The target was a lysophospholipase from the fungal order Hypocreales, possibly a single domain of the enzyme.

Target sequence: MAARELVVVVLNQTNEELVIDSGSLHLEQGEWMTGTPESHPPEEIRAGESGMWRCRSPHVGAGTAGSVKYRIAGYGPRGKLMFSWDVRYVGPSKFGHGSESDEFTVRVMGGSGRQAVAVFVVGMHSKPYNLRCCR

The site lay mostly on β-strands. Target V7, V9, L11, M52, M109, V117, V119 and V121 offered a hydrophobic surface, accompanied by polar residues including E5, Q13, E38, E49, S50, R54 and Q115. Every structure and binding outcome below came from a model, and none was measured.

The starting minibinder, 69 residues long: DDDEEEELLEEALDLFRKAMYYYDRKNDSMTKSYYNQAKALFSKVDVDDDDEQKDLIMGFMSIFRRFLA

In silico complex, binder last:
Amino acid sequence: MAARELVVVVLNQTNEELVIDSGSLHLEQGEWMTGTPESHPPEEIRAGESGMWRCRSPHVGAGTAGSVKYRIAGYGPRGKLMFSWDVRYVGPSKFGHGSESDEFTVRVMGGSGRQAVAVFVVGMHSKPYNLRCCR
Amino acid sequence: DDDEEEELLEEALDLFRKAMYYYDRKNDSMTKSYYNQAKALFSKVDVDDDDEQKDLIMGFMSIFRRFLA
């Protein structure tokens, strides 16, 4: 069937909810694994929980690539996180990530193999002024 | 020590893929079996090695709990 499959996991290790940024979801290459559970990025990822999506190459010789943004609830327009994936049929895969706010970190692990699993971990870098435990 | 922990993590990823295969086919018994095997492997990485690696392990395990809920 597909020569490459990818499961992306986003682990929300913050105390904030992540909400998908409307209109930011792009799948530039490949297809969603429609018909499987949790094939598309979820609308929200609660604090301390995870979200997942699945995509695959359309045929042998092709990869799968895309991107999505999430907003950190309570942080307004500055609270955006970005996740991207570029799984190649030949050569190493690439996984991009970033945070508009210095208060949050994103890192990635995994992503190797023909049936890859990549995990983005979203965490706290520093205490923000609106830290909930202080209110 | 780092190489051994990375090998355990890769093995646990393989178990995760197997659990997901059975989850897709609505086989709760086999899903749970592979989840428990992955959990057992991850418990071996719970040493004074790297708090970030420990957090990643907890991330993998949280995915399984969503499938078993």

This helical binder met the target through helices 1 and 3. Binder L9 and L56 rested on target M109, L13 and F16 on V117, and F60 on V119, while binder D24 and R66 formed salt bridges with target R54 and E38. Each mutant was built from and compared with the parent, meaning the best design at that point.

## Mutant 1: D24S+D55Y+F67M

D24S+D55Y+F67M was predicted to be tolerated, with little net change. In helix 1, S24 replaced the aspartate's salt bridge to target R54 with a hydrogen bond. In helix 3, Y55 made a backbone hydrogen bond to target Q13, and M67 lost the phenylalanine's contact with target M52. The pose shifted, and binder R25 paired with target E5, so gains may have offset losses. The parent was kept.

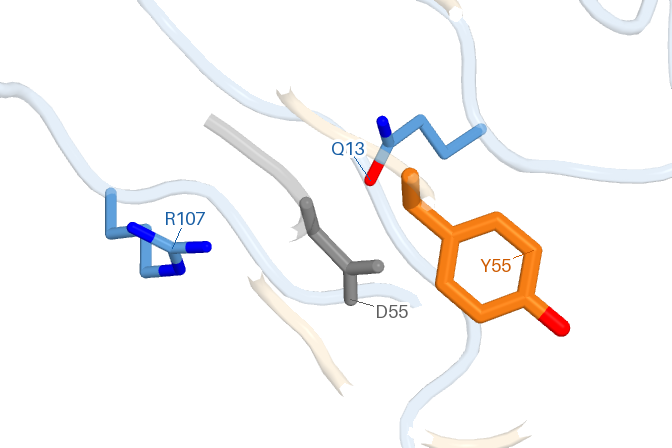
D55Y near target Q13 and R107, with the old side chain gray, the new one orange and target residues blue. Throughout, dashed lines are the polar contacts of just the one model drawn; the text counts only contacts that most of the models share.

## Mutant 2: D24S

On its own, D24S was predicted to be damaging, and the binder could not be placed reliably. D24 had touched target P37 and paired with R54. Serine is shorter and uncharged, and the accompanying mutations in mutant 1 had presumably compensated for that.

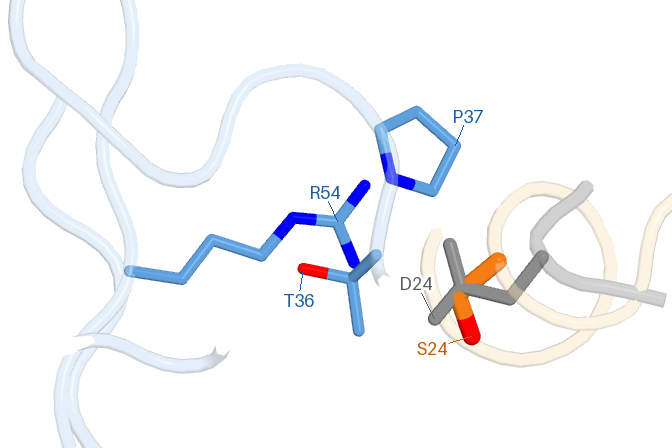
D24S laid onto the parent's pose, beside target T36, P37 and R54.

## Mutant 3: I63Q

For I63Q, in helix 3, the prediction was damaging, with no dependable binding mode. Isoleucine had made a hydrophobic contact with target V9. A polar amide needs hydrogen-bond partners to repay the cost of burial, and it may not have found them in this parent.

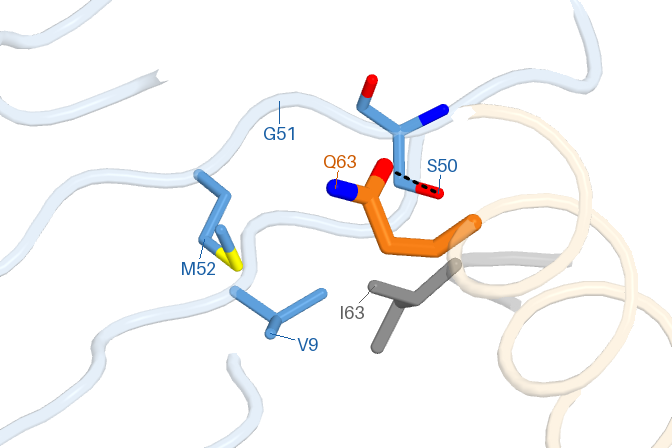
I63Q with target V9, S50, G51 and M52.

## Mutant 4: D55K+S62K+I63Q

D55K+S62K+I63Q was predicted to be advantageous and became the parent. K55 made a backbone hydrogen bond to target Q13. S62 had only grazed the target, whereas K62 formed a salt bridge with E49 and a hydrogen bond to the G48 backbone. In a shifted pose, Q63 hydrogen-bonded to target E38 and S50 and lay against M52. The lysines may have helped bring glutamine to its partners, although their individual contributions were unresolved.

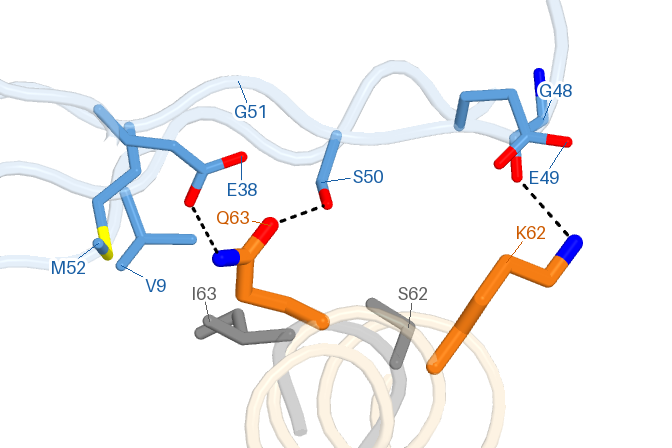
I63Q and S62K among target V9, E38, G48, E49, S50, G51 and M52.

## Mutant 5: D48P

The loop mutation D48P was predicted to be advantageous and was carried forward. Neither residue made a lasting target contact. Elsewhere, binder F67 reached target P37, while binder D24 came close to the like-charged target E5. Proline may have stiffened the loop, but the contacts did not explain the gain.

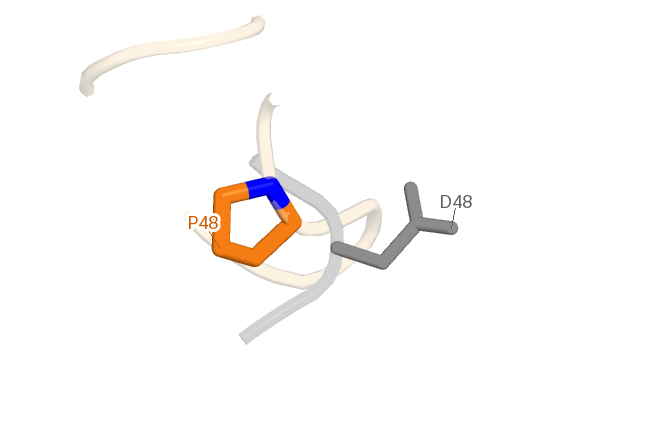
D48P, with no target residue close enough to draw.

## Mutant 6: D24S

Repeated in the new parent, D24S was predicted to be severely damaging, leaving the binder's position uncertain. Serine would have removed any repulsion from target E5, but also the salt bridge to R54. The salt bridge appeared to matter more.

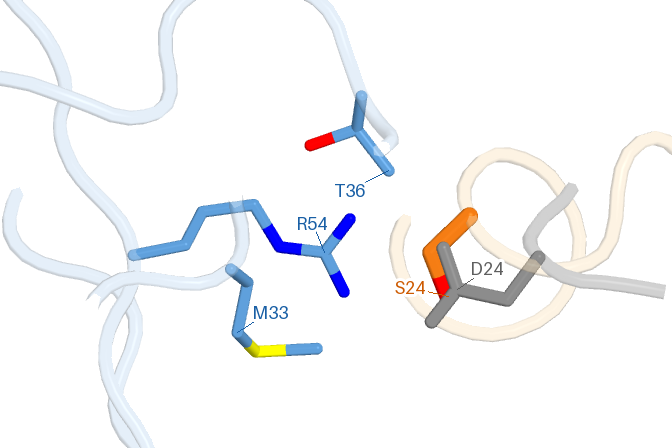
D24S overlaid on the parent's pose, near target M33, T36 and R54.

## Mutant 7: R17M

R17M, in helix 1, was also predicted to be very damaging, and no convincing complex emerged. R17 had leaned on target Q115. Methionine kept a long, flexible chain but lacked the charged tip. That modest contact alone did not account for so large a loss in this parent.

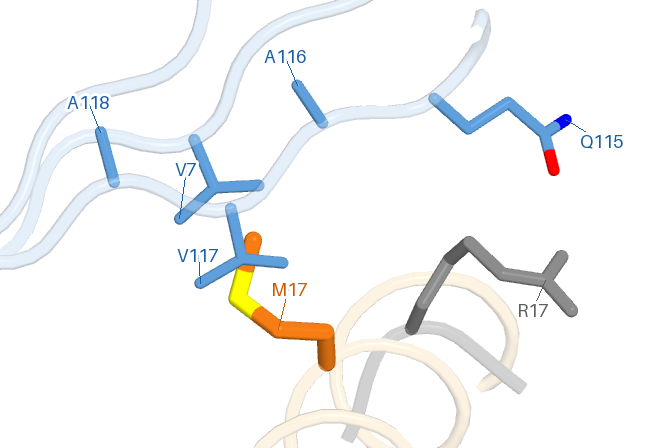
R17M set on the parent's pose, with target V7, Q115, A116, V117 and A118.

## Mutant 8: G59Y

With G59Y, the predicted effect was strongly damaging, and the model found no reliable placement. G59, in helix 3, had just brushed target L11. A glycine facing the target lets a helix approach closely, and there was probably no room for an aromatic ring.

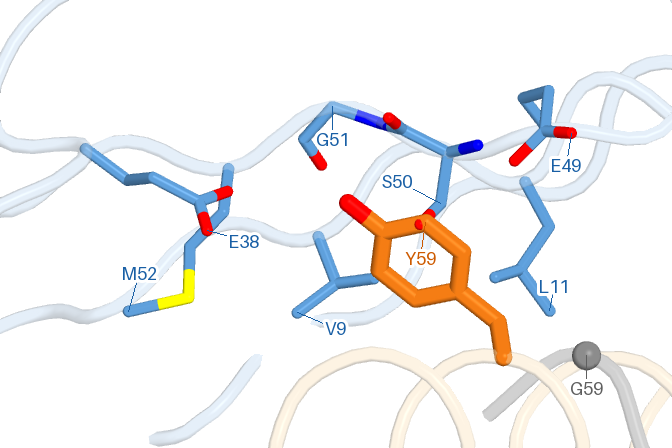
G59Y superimposed on the parent's pose, near target V9, L11, E38, S50 and M52.

## Mutant 9: M20L+D24N+L56P

M20L+D24N+L56P was predicted to be highly damaging, with no trustworthy pose. M20 had covered target V7, M52 and R54, D24 had paired with R54, and L56 had touched M109 and V121. Asparagine removed a charge and proline could have distorted helix 3, but the loss could not be assigned to any one mutation.

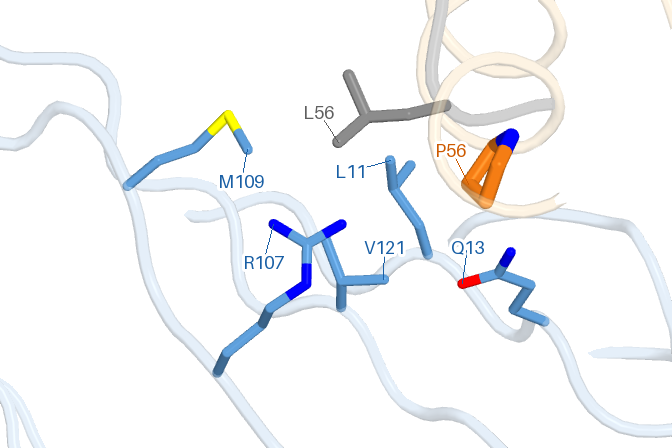
L56P beside target L11, Q13, R107, M109 and V121.

## Mutant 10: R17M+K55N+L56Q

The combination R17M+K55N+L56Q was predicted to be severely damaging and gave no credible binding mode. It altered the residues that had met target Q115, Q13 and the M109/V121 patch, respectively. Glutamine was probably a poor match for that nonpolar patch, although R17M alone had already caused a large loss in this parent.

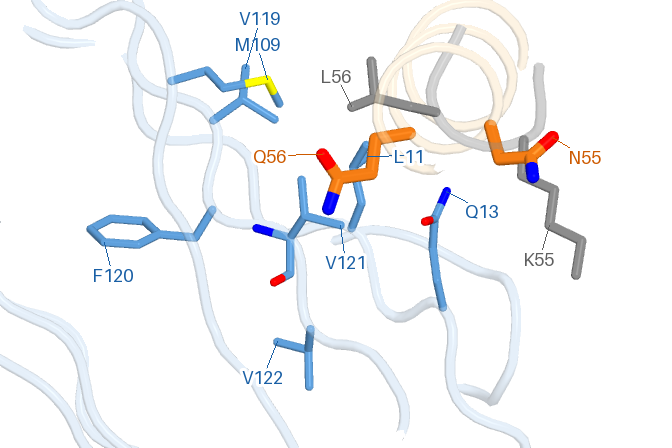
L56Q and K55N laid onto the parent's pose, near target L11, Q13, M109, V119 and V121.

## Mutant 11: F60L

F60L was predicted to be advantageous, making this mutant the parent. In helix 3, F60 had contacted target V119, and L60 touched both V119 and L11. Binder L13 also reached V119 and binder F64 reached V9, while binder F16 lost its contacts with M52 and V117. The smaller, branched side chain may have let the helices settle more closely onto the strands.

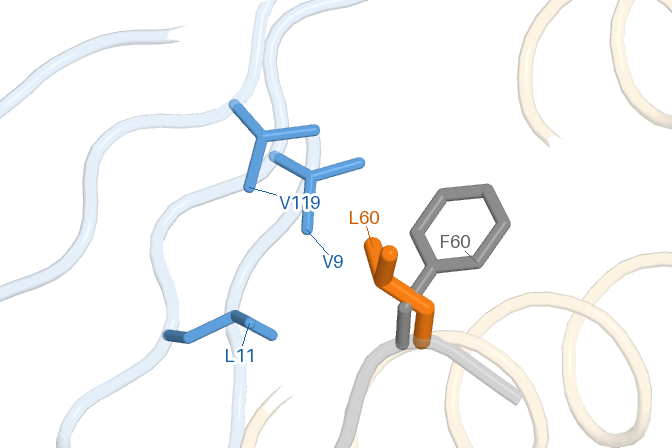
F60L against target V9, L11 and V119.

## Mutant 12: M20L

Taken alone, M20L was predicted to be advantageous, and it was retained. Leucine contacted the same target residues as methionine: V7, M52 and R54. Around it, binder R17 gained a salt bridge to target E5 and a contact with V7, binder L13 met V117, and binder D24 no longer sat close to E5. The more compact leucine may have seated helix 1 better, suggesting that the trouble in mutant 9 lay with its companions.

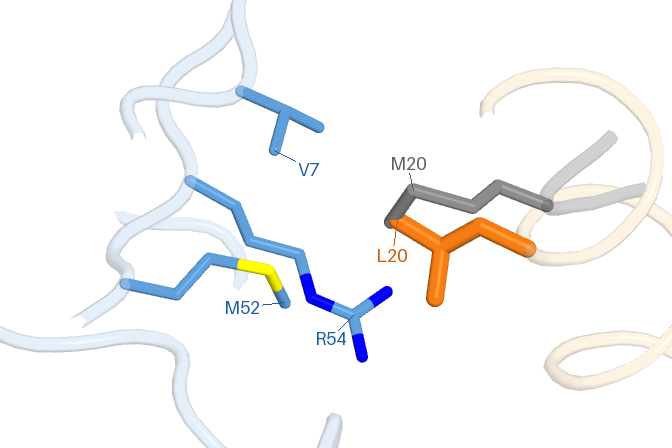
M20L with target V7, M52 and R54.

## Mutant 13: L56A

L56A was predicted to be very damaging. Leucine had rested on target M109, whereas alanine only skimmed it and its neighbours. Binder R17 also lost its hold on target E5 and V7. Together with the proline and glutamine mutants, this suggested that position 56 needed a sizeable hydrophobic side chain.

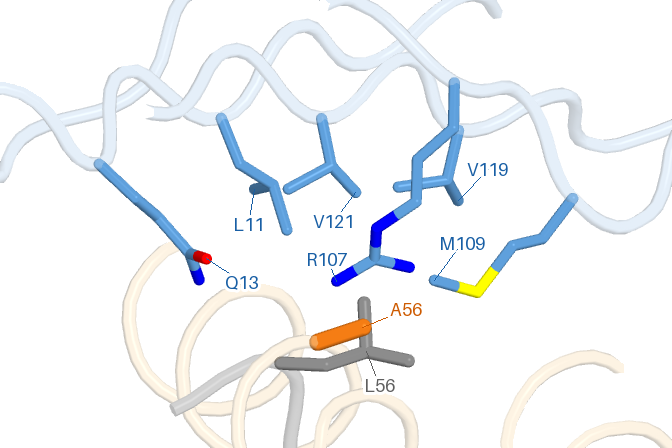
A close view of L56A with target L11, Q13, R107, M109, V119 and V121.

## Mutant 14: N36E

In helix 2, N36E was predicted to be strongly damaging. Neither residue made a persistent target contact, yet binder R17 lost target E5 and V7, and binder L13 lost V119, while binder F16 regained M52 and V117. The added charge might have disturbed the binder itself, but the contacts left the cause unclear.

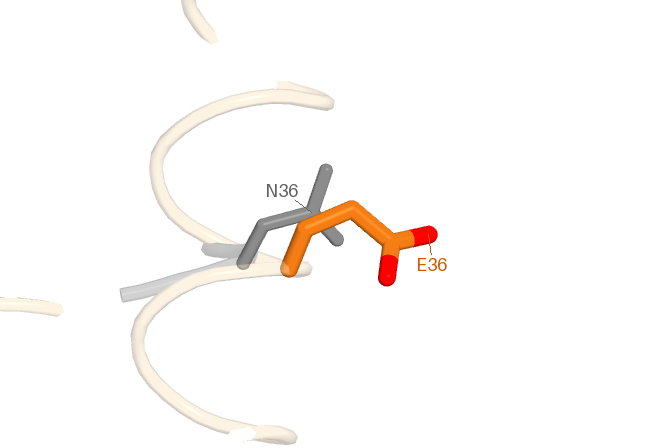
N36E, with no target residue near enough to appear.

## Mutant 15: R17M

This time R17M was predicted to be tolerated, with no clear change, and the parent stayed. Methionine gave up the salt bridge but still lay against target E5, V7, Q115 and V117. Unlike in mutant 7, the parent carried L20 and L60, and its R17 had broader contacts. Those may have made the charge dispensable.

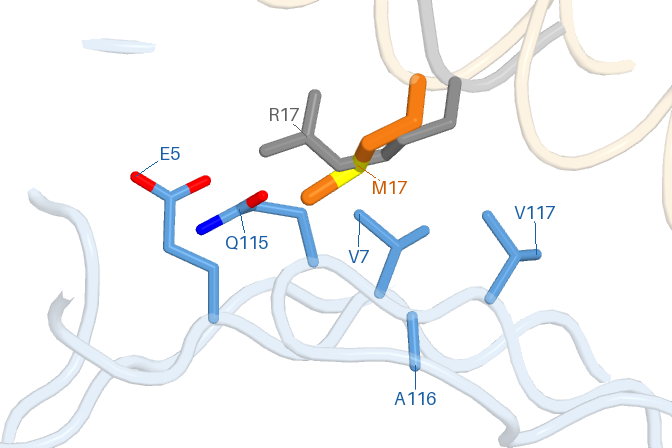
R17M among target E5, V7, Q115, A116 and V117.

## Mutant 16: R17I

R17I was predicted to be severely damaging, with no reliable complex. Isoleucine could not replace the salt bridge to target E5, but neither could methionine, so shape was the likelier problem. A shorter, β-branched side chain may have been unable to extend across target V7, Q115 and V117.

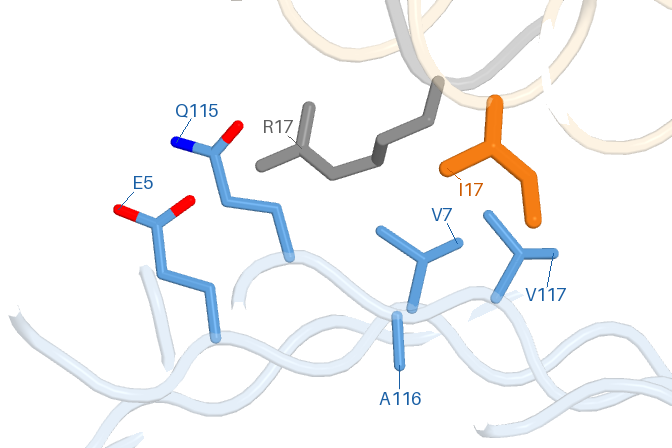
R17I overlaid on the parent's pose, with target E5, V7, Q115, A116 and V117.

## The final design

The best design was mutant 12, carrying M20L+D48P+D55K+F60L+S62K+I63Q. It was predicted to bind far better than the start, and its interface was modelled with confidence.

Final sequence: DDDEEEELLEEALDLFRKALYYYDRKNDSMTKSYYNQAKALFSKVDVPDDDEQKKLIMGLMKQFRRFLA

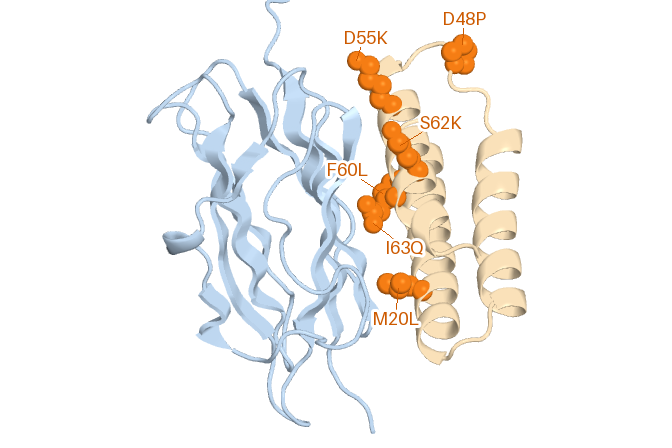
The whole final complex, with the target pale blue, the binder pale orange and side chains differing from the start as orange spheres.

## What this target wanted from a binder

The predictions favored a hydrophobic centre rich in leucine. Binder L20 covered target V7 and M52, L60 met L11 and V119, and L56 rested on M109. Leucine outperformed methionine at 20, phenylalanine at 60 and alanine at 56. Binder L9, L13, Y23, F64 and F67 added further nonpolar contacts.

Around that centre, the predictions favored complementary polar groups: binder D24 for target R54, K62 for E49, R66 for E38, and Q63 for E38 and S50, with K55 beside Q13. Glutamine at 63 helped only as part of the set with both lysines. Position 17 suited a long, flexible side chain, with arginine the safer choice across parents. Proline was favored at loop position 48.

The predictions argued against removing the charge at 24 without compensation, adding bulk at 59, shrinking 56, and placing isoleucine at 17 or glutamate at 36. Because I63Q, D24S and R17M each fared differently in different company, these preferences depended on the surrounding sequence.